The antibody Fv in this case covered a surface of chromosome segregation protein ParM, from Enterobacteriaceae, made up of strands, the turn between them and neighbouring helices. Lysine and arginine side chains lay there among amides, aromatic rings and aliphatic groups. Every structure and binding outcome described here came from computation, and none from measurement.

Target sequence: MNNANMLEDGTEHRLERFSRIQKDALVLLLLCKEKGTAIVPFTRLLGFINSVPDCQVVAESNLRKSLKTLQQNGYVWKYRNKNDLTVSFELTSSGELQATSFRVRRLEAWGQADE

Starting Fv: VH: EVQLVESGGGLVQPGGSLRLSCAASGFTFRYFNMNWVRQAPGKGLEWVGEIQIKSYDSTTHYAESVKGRFTISRDDSKNSLYLQMNSLKTEDTAVYYCARDFELNFVNGRVVPFGDPWGQGTTVTVSS VL: DIVMTQTPLSLSVTPGQPASISCKSSQSVEDEFGDIELNWVLQKPGQSPQRLIYEISYRASGVPDRFSGSGSGTDFTLKISRVEAEDVGVYYCMQDYAPWTFGQGTKLEIK

Predicted complex (target, then binder):
Amino acid sequence: MNNANMLEDGTEHRLERFSRIQKDALVLLLLCKEKGTAIVPFTRLLGFINSVPDCQVVAESNLRKSLKTLQQNGYVWKYRNKNDLTVSFELTSSGELQATSFRVRRLEAWGQADE
Amino acid sequence: EVQLVESGGGLVQPGGSLRLSCAASGFTFRYFNMNWVRQAPGKGLEWVGEIQIKSYDSTTHYAESVKGRFTISRDDSKNSLYLQMNSLKTEDTAVYYCARDFELNFVNGRVVPFGDPWGQGTTVTVSS
Amino acid sequence: DIVMTQTPLSLSVTPGQPASISCKSSQSVEDEFGDIELNWVLQKPGQSPQRLIYEISYRASGVPDRFSGSGSGTDFTLKISRVEAEDVGVYYCMQDYAPWTFGQGTKLEIK
């Protein structure tokens, strides 16, 4: 865990509400991590979010704003590749927990509907 | 707490070689790009080079003054950063510091900048 | 490379008086997320460097609130509202957007 996620008194910050874009970004980062890619370029995230047919296109600026809010609240790390100055993101421990929760709630609702 | 401890400095003749080490503790070393910075006697700070995280293939960048002569490496399993200095010149005489890149996050609407200590440095003297 | 230019290079201040140091970058140090990678570093006499200010204006832990940073575009300023004897040293601006570059340094002395 990166120490930059800790409050001065050792408690982690929690957002009370998440936008749809923020939830999607967290879940996508979790899925990428499960496939062996923990640090995901922004442009790749943008491509993944916009790869779903018949969904409203997410503007680049809206995804940037959502990721900045997630970073500022300790759910993702931001990295810059000094070779080409491109930016990538990785889940923090808090972000992984939150992404797992969003994914689990979706699976529970789906499982209940099948019964 | 974050700690960086440099070692391996000494007196060497022009054309010689030295290997500096930097031992890191108190943070997750593999998450950070690492830098070497030097300071010649009576002069300002000069960036020497960096090594990136493994996800960026641990690629390196160097100041033009040291390119081709210095090599930066890291061992994430030992939380250690290294500077191999070859073909040393008298103008390489300096105190050498290691320093990490930092990451700034806001937590509870406050800035949480963790301490970013530089070590005490290790002195390299290149003299006949 | 991004050149960082500081003014003045030397500053002599009466205790209790304000001080101001300017830094200009040769190009933008702002990324597409609006984060501006401009930092201030202090080296006190006989000591290792320490970071004072991150991302223009965020004070590192333990830095007194008499230190403040500001700026936009390529123009940045470090201010000390009331200089104290312990503030003596060399102040550097530096950028962390690309591979690091430092300003020349500003030596602060007490009159």
């Amino acid at each position: 865990m990166n120490n930059a996620n800790m409050l001065e008194d050792g408690t982690e910050h929690r957002l009370e509400r998440f936008s749809r874009i923020q939830k999607d970004a967290l879940v996508l980062l979790l899925l990428c991590k499960e496939k062996g890619t923990a640090i995901v370029p922004f442009t790749r995230l943008l491509g993944f979010i916009n790869s779903v047919p018949d969904c409203q296109v997410v503007a680049e600026s809206n995804l940037r704003k959502s990721l900045k809010t997630l970073q500022q609240n300790g759910y993702v790390w931001k990295y810059r590749n000094k070779n080409d100055l491109t930016v990538s993101f990785e889940l923090t421990s808090s972000g992984e927990l939150q992404a797992t929760s969003f994914r689990v709630r979706r699976l529970e609702a789906w499982g209940q509907a099948d019964e | 707490e974050v700690q960086l401890v440099e070692s391996g400095g000494g007196l060497v003749q022009p054309g010689g070689s030295l290997r500096l080490s930097c031992a890191a503790s108190g943070f997750t070393f593999r998450y950070f790009n690492m830098n070497w910075v030097r300071q010649a006697p009576g002069k300002g700070l000069e960036w020497v080079g960096e090594i990136q995280i493994k996800s960026y293939d641990s690629t390196t960048h160097y100041a033009e003054s040291v390119k081709g002569r210095f090599t930066i490496s890291r061992d994430d399993s030992k939380n250690s950063l290294y500077l191999q200095m070859n073909s040393l010149k008298t103008e390489d005489t300096a105190v050498y510091y290691c320093a990490r890149d930092f990451e700034l996050n806001f937590v509870n609407g406050r800035v949480v900048p963790f301490g970013d200590p530089w070590g005490q440095g290790t002195t390299v003297t290149v003299s006949s | 490379d991004i050149v960082m230019t500081q003014t003045p290079l030397s500053l002599s201040v009466t205790p209790g008086q304000p001080a101001s140091i300017s830094c200009k970058s040769s190009q933008s140090v702002e990324d597409e997320f609006g984060d501006i990678e401009l930092n201030w570093v202090l080296q006190k006499p006989g000591q290792s460097p320490q970071r004072l200010i991150y991302e223009i204006s965020y004070r590192a832990s333990g830095v007194p609130d008499r230190f403040s940073g500001s700026g936009s575009g390529t123009d940045f300023t470090l201010k000390i509202s009331r200089v104290e004897a312990e503030d003596v040293g060399v102040y550097y601006c530096m950028q962390d957007y690309a591979p690091w570059t430092f300003g020349q340094g500003t030596k602060l002395e007490i009159k």

Binder residues are marked HC (heavy chain) or LC (light chain), and unmarked residues belong to the target. Numbering is sequential along each chain and follows no antibody scheme. Each candidate was made from the best design so far, called the template.

## Candidate 1: LC 97

Relative to the starting Fv, changing LC Tyr97 to Phe made the predicted interaction stronger. Both rings lay against Arg80 and Leu85, so the local contacts did not explain the gain. The Fv shifted, however: HC Phe32 met Trp77, HC Glu103 met Lys78, and HC Val107 formed a backbone hydrogen bond with Gln72. This candidate became the template.

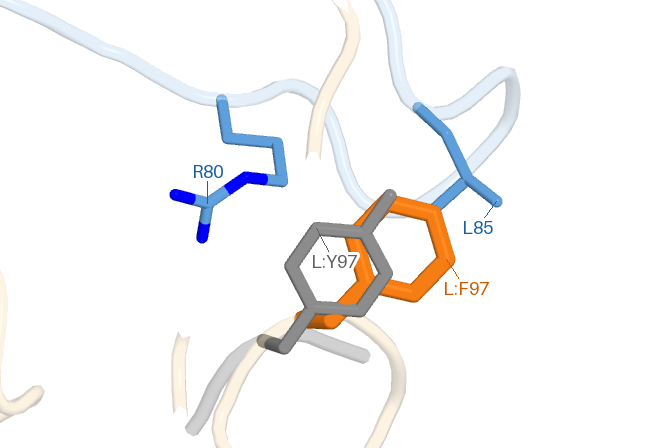
LC Tyr97 to Phe, with the old side chain in gray, the new one in orange and target Arg80 and Leu85 in blue. The close-ups each come from a single predicted structure, whose polar contacts are dashed; only those that persist from model to model count as bonds in the text.

## Candidate 2: HC 56, HC 106 and LC 33

What HC Tyr56 to Phe, HC Phe106 to Pro and LC Phe33 to Val together did to predicted binding was improve it. HC Phe56 kept the tyrosine's contacts with Tyr79, Arg80 and Asn81. HC Pro106 rested on Gly74, whereas the phenylalanine had only grazed Gln71 and Gln72. LC Val33 retained the nonpolar patch of Phe42, Val87 and Phe89 but no longer reached Arg64, Leu67, Lys68 or Lys78. This comparison could credit no single change, and all three passed into the new template.

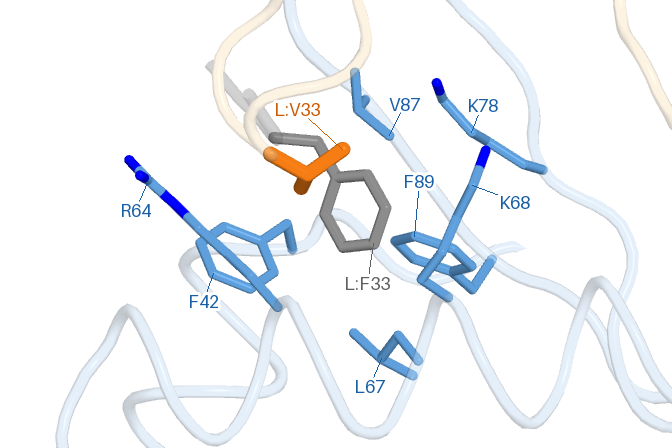
LC Phe33 to Val among target Phe42, Arg64, Leu67, Lys68, Lys78, Val87 and Phe89.

## Candidate 3: HC 104, HC 105 and LC 32

As a result of HC Leu104 to Ile, HC Asn105 to Thr and LC Glu32 to Lys, a great deal of predicted affinity was lost. Both HC positions gave up hydrogen bonds to Gln71, and HC 105 also parted from Lys78. LC 32 left Phe42, Thr86 and Val87 for Leu85. A positive charge may have suited this basic surface poorly, though its effect was not isolated. The template was kept.

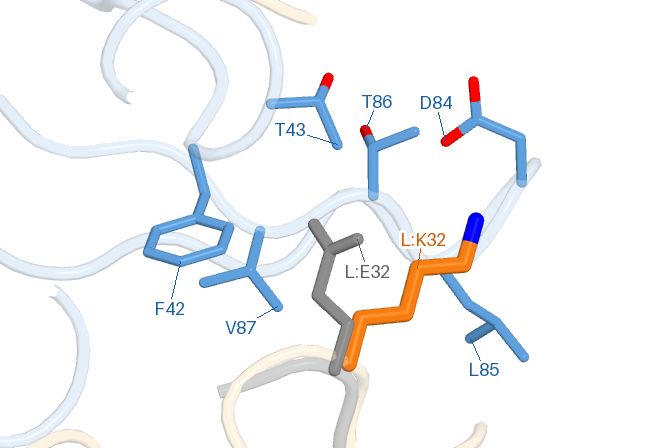
LC Glu32 to Lys near target Phe42, Leu85, Thr86 and Val87.

## Candidate 4: LC 33

LC Val33 to Phe, when placed in the template, shifted modelled binding unfavorably. The restored ring still touched Val87 and Phe89, but it left Phe42 and spread toward Arg64, Leu67, Lys68 and Lys78. Meanwhile HC Asn105 lost its hydrogen bond to Gln71. This lone reversal suggested that compact valine fitted the patch with less disturbance to its neighbours, and valine stayed.

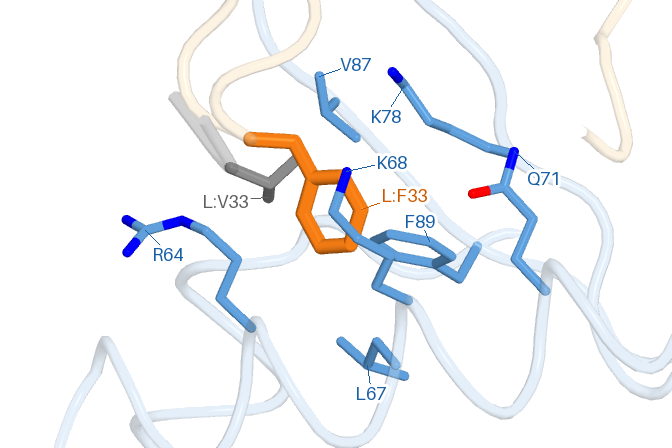
LC Val33 to Phe with target Arg64, Leu67, Lys68, Lys78, Val87 and Phe89.

## Candidate 5: HC 109, HC 110 and HC 111

Compared with the template, HC Gly109 to Tyr, HC Arg110 to Leu and HC Val111 to Tyr made the computed interaction weaker. In this stretch of CDR-H3, the glycine had brushed Thr11 and His13, the arginine had bonded to the Asp9 backbone, and the valine had lain against Gln72 and Asn73. None of the replacements held a lasting contact, perhaps because their combined bulk displaced the loop. They were dropped.

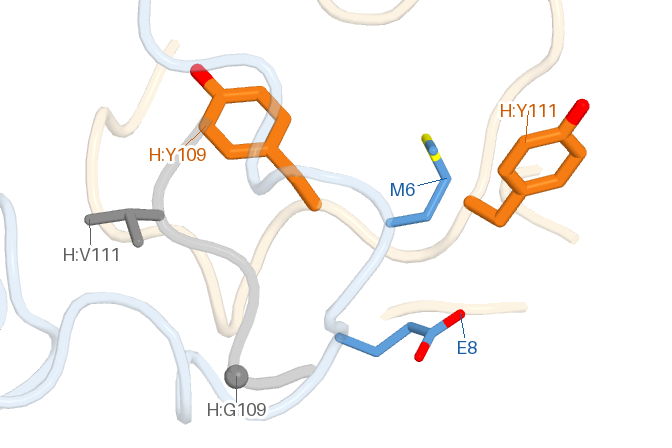
HC Val111 to Tyr and HC Gly109 to Tyr near target Met6 and Glu8, with the old binder laid onto the new pose.

## Candidate 6: HC 111, LC 97 and LC 99

The effect of HC Val111 to Ser, LC Phe97 to Thr and LC Pro99 to Gly was to reduce predicted binding. The serine let go of Gln72 and Asn73, the threonine touched Arg80 as well as Leu85, and the glycine, like the proline, only skimmed Lys82. The Fv moved, and HC Tyr31 parted from Trp77. Smaller side chains and a looser CDR-L3 may have supported the interface less well. The template remained.

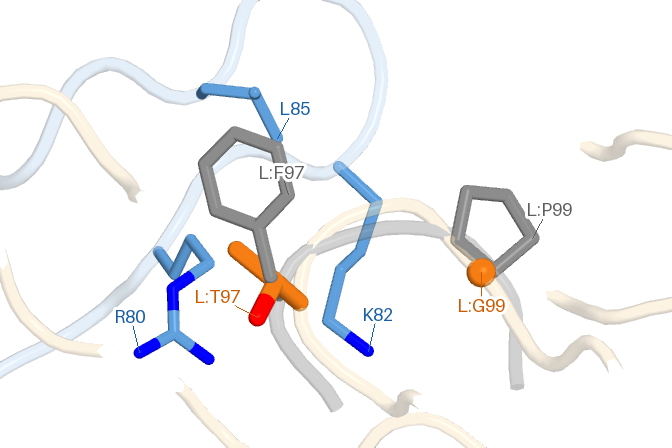
LC Phe97 to Thr and LC Pro99 to Gly beside target Arg80, Lys82 and Leu85.

## Candidate 7: LC 37

With LC Glu37 changed to Tyr, expected affinity was neither gained nor lost. Salt bridges to Lys78 and Arg80 gave way to a hydrogen bond with Lys78, while packing against Arg80 persisted. A new salt bridge from HC Asp101 to Arg80 may have compensated for the missing charge. The template kept its glutamate.

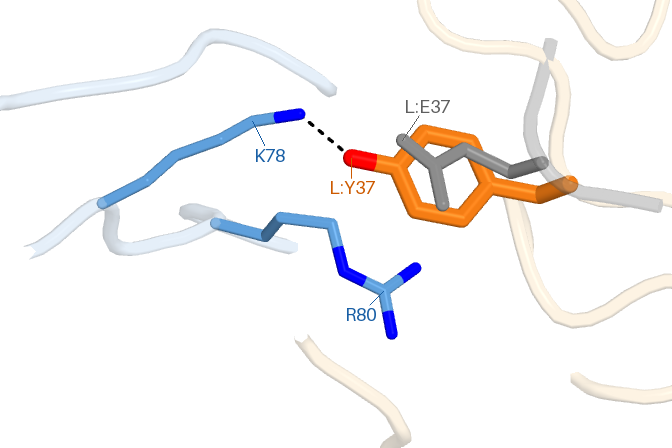
LC Glu37 to Tyr beside target Lys78 and Arg80.

## Candidate 8: HC 52, HC 56 and HC 105

Placed in the template, HC Gln52 to Ala, HC Phe56 to Tyr and HC Asn105 to Phe shifted predicted binding very unfavorably. Alanine lost the glutamine's hydrogen bonds to Asn81 and the Lys82 backbone. HC Tyr56 left Arg80 and bonded to Ser88, and HC Phe105 kept only Trp77 among the asparagine's partners. Removing both amides, which can donate and accept hydrogen bonds, was a plausible cause, but the changes were not tested separately. None was retained.

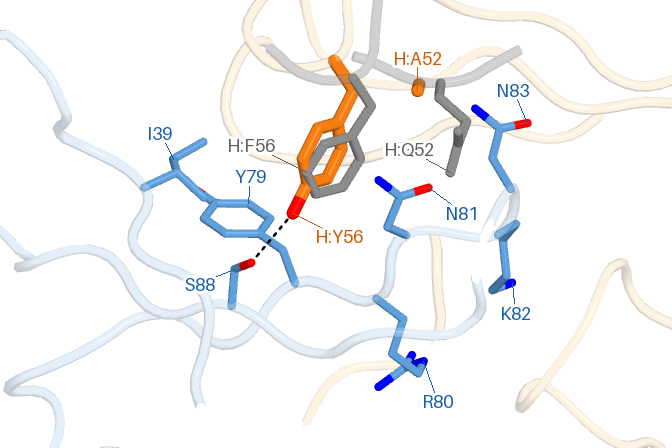
HC Phe56 to Tyr and HC Gln52 to Ala with target Tyr79, Arg80, Asn81, Lys82 and Ser88.

## Candidate 9: LC 98

Relative to the template, LC Ala98 to Glu made the modelled interaction neither stronger nor weaker. The hydrogen bond to Lys82 came from the binder's backbone and survived the change. The glutamate added contact with Leu85 but formed no salt bridge, and it was not adopted.

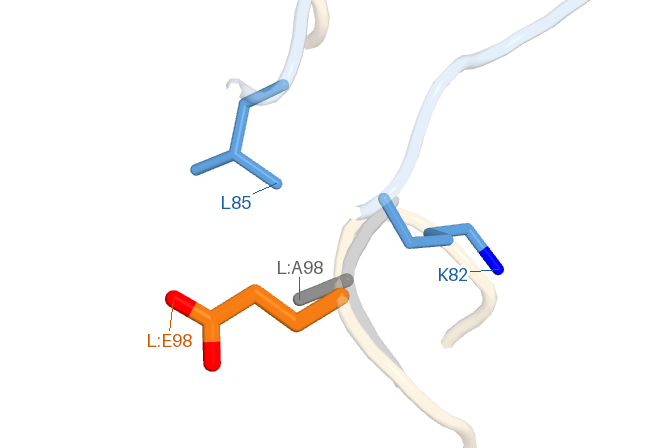
LC Ala98 to Glu next to target Lys82 and Leu85.

## Candidate 10: HC 105, HC 109 and LC 97

HC Asn105 to Gln, HC Gly109 to Asn and LC Phe97 to Tyr together did essentially nothing to predicted binding. HC 105 lost its hold on Gln71, Trp77 and Lys78, HC Asn109 found no stable partner, and LC 97 stayed on Leu85. The contacts did not explain this tolerance, which suggested that neither HC Asn105 nor LC Phe97 was indispensable. The template was unchanged.

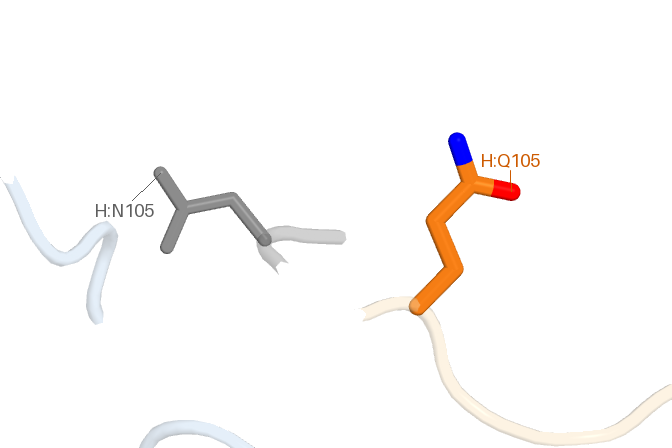
HC Asn105 to Gln, with the old binder laid onto the new pose and no target residue near enough to draw.

## Candidate 11: HC 111

As a result of HC Val111 to Tyr, computed affinity was neither gained nor lost. The ring lay against Gln71 and Gln72, where valine had touched Gln72 and Asn73. This change alone therefore did not account for the loss in candidate 5. Valine remained in the template.

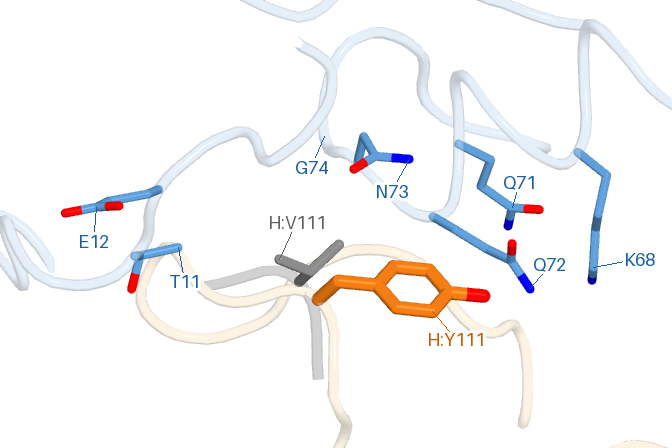
HC Val111 to Tyr near target Gln71, Gln72 and Asn73.

## Candidate 12: HC 104

HC Leu104 to Gln, when placed in the template, left predicted binding about where it was. Both residues bonded to Gln71 through their own backbone, which probably explained why a polar side chain could replace a nonpolar one. The change was not carried forward.

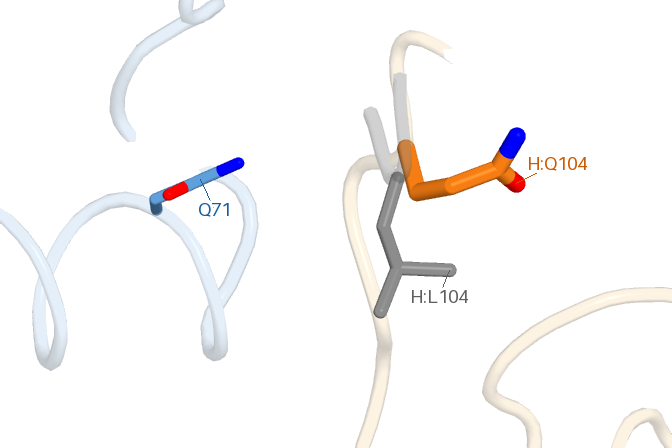
HC Leu104 to Gln beside target Gln71.

## Candidate 13: HC 110

Against the template, HC Arg110 to Asn made the expected interaction neither stronger nor weaker. The arginine's packing and hydrogen bond at Asp9 disappeared without replacement, implying that this contact with a target loop contributed little. The template stood.

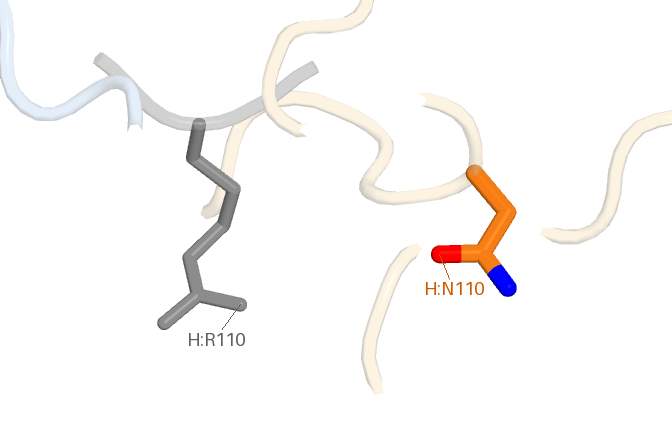
HC Arg110 to Asn, with the old binder laid onto the new pose and no target residue within drawing range.

## Candidate 14: HC 108

What HC Asn108 to Asp did to modelled binding was essentially nothing. Neither residue engaged the target consistently, so the added charge apparently had no partner. The asparagine was kept.

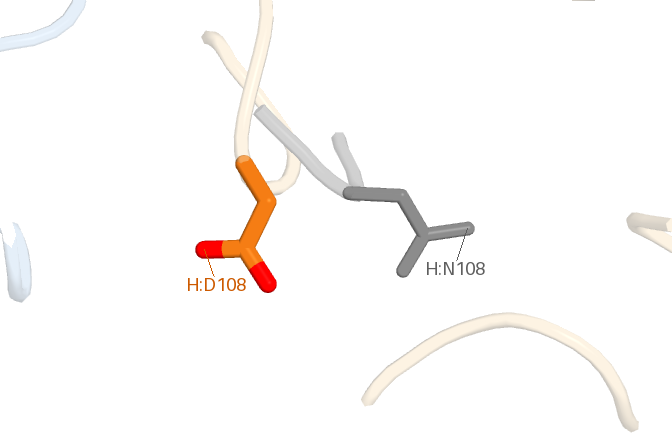
HC Asn108 to Asp, with no target residue close enough to show.

## Candidate 15: HC 103

With HC Glu103 changed to Ser, predicted affinity was neither gained nor lost. Serine gave up a hydrogen bond to Gln71 and salt bridges to Lys78 and Arg80. Acidic LC residues also paired with both basic side chains, which may have made this glutamate redundant. The change was not adopted.

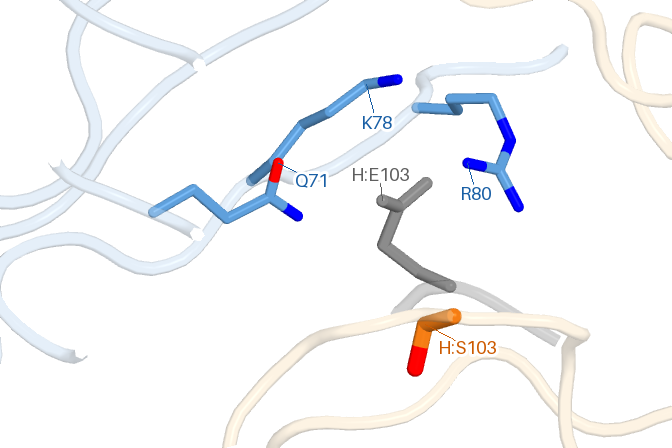
HC Glu103 to Ser with target Gln71, Lys78 and Arg80.

## The resulting interface

The best design by prediction was candidate 2, which carried HC Tyr56 to Phe, HC Phe106 to Pro, LC Phe33 to Val and LC Tyr97 to Phe.

Final Fv: VH: EVQLVESGGGLVQPGGSLRLSCAASGFTFRYFNMNWVRQAPGKGLEWVGEIQIKSFDSTTHYAESVKGRFTISRDDSKNSLYLQMNSLKTEDTAVYYCARDFELNPVNGRVVPFGDPWGQGTTVTVSS VL: DIVMTQTPLSLSVTPGQPASISCKSSQSVEDEVGDIELNWVLQKPGQSPQRLIYEISYRASGVPDRFSGSGSGTDFTLKISRVEAEDVGVYYCMQDFAPWTFGQGTKLEIK

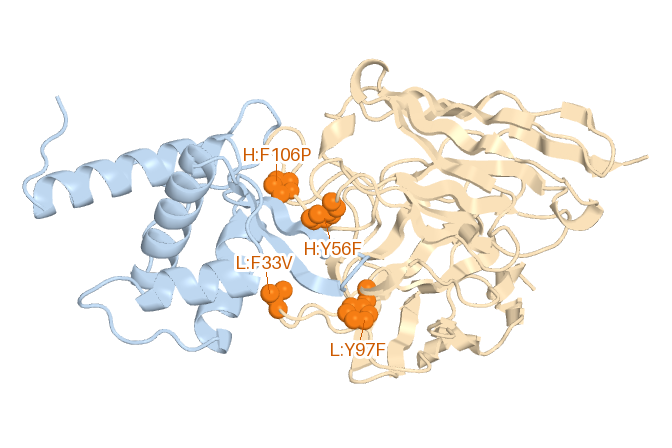
The whole final complex, with the target in pale blue, the binder in pale orange and side chains that differ from the start as orange spheres.

The predictions favored a binder that met Lys68, Lys78, Arg80 and Lys82 with acidic side chains. HC Glu50 and LC Asp31, LC Asp35, LC Glu55 and LC Asp96 did so, although they were never varied, while LC Glu37 and HC Glu103 could each be replaced. A small hydrophobic residue was preferred at LC 33, against Phe42, Val87 and Phe89. Phenylalanine was favored at LC 97, against Leu85, though tyrosine was tolerated in one combination. The best model also had an aromatic ring at HC 56, proline at HC 106, glutamate at LC 32 and hydrogen-bonding amides at HC 52 and HC 105, all tested only in groups.

The predictions argued against phenylalanine at LC 33, against rebuilding HC 109 to 111 with bulky hydrophobic residues, and against shrinking HC 111, LC 97 and LC 99 together. The largest predicted losses came from combinations that removed the HC 105 amide while also reversing the charge at LC 32 or cutting HC 52 back to alanine.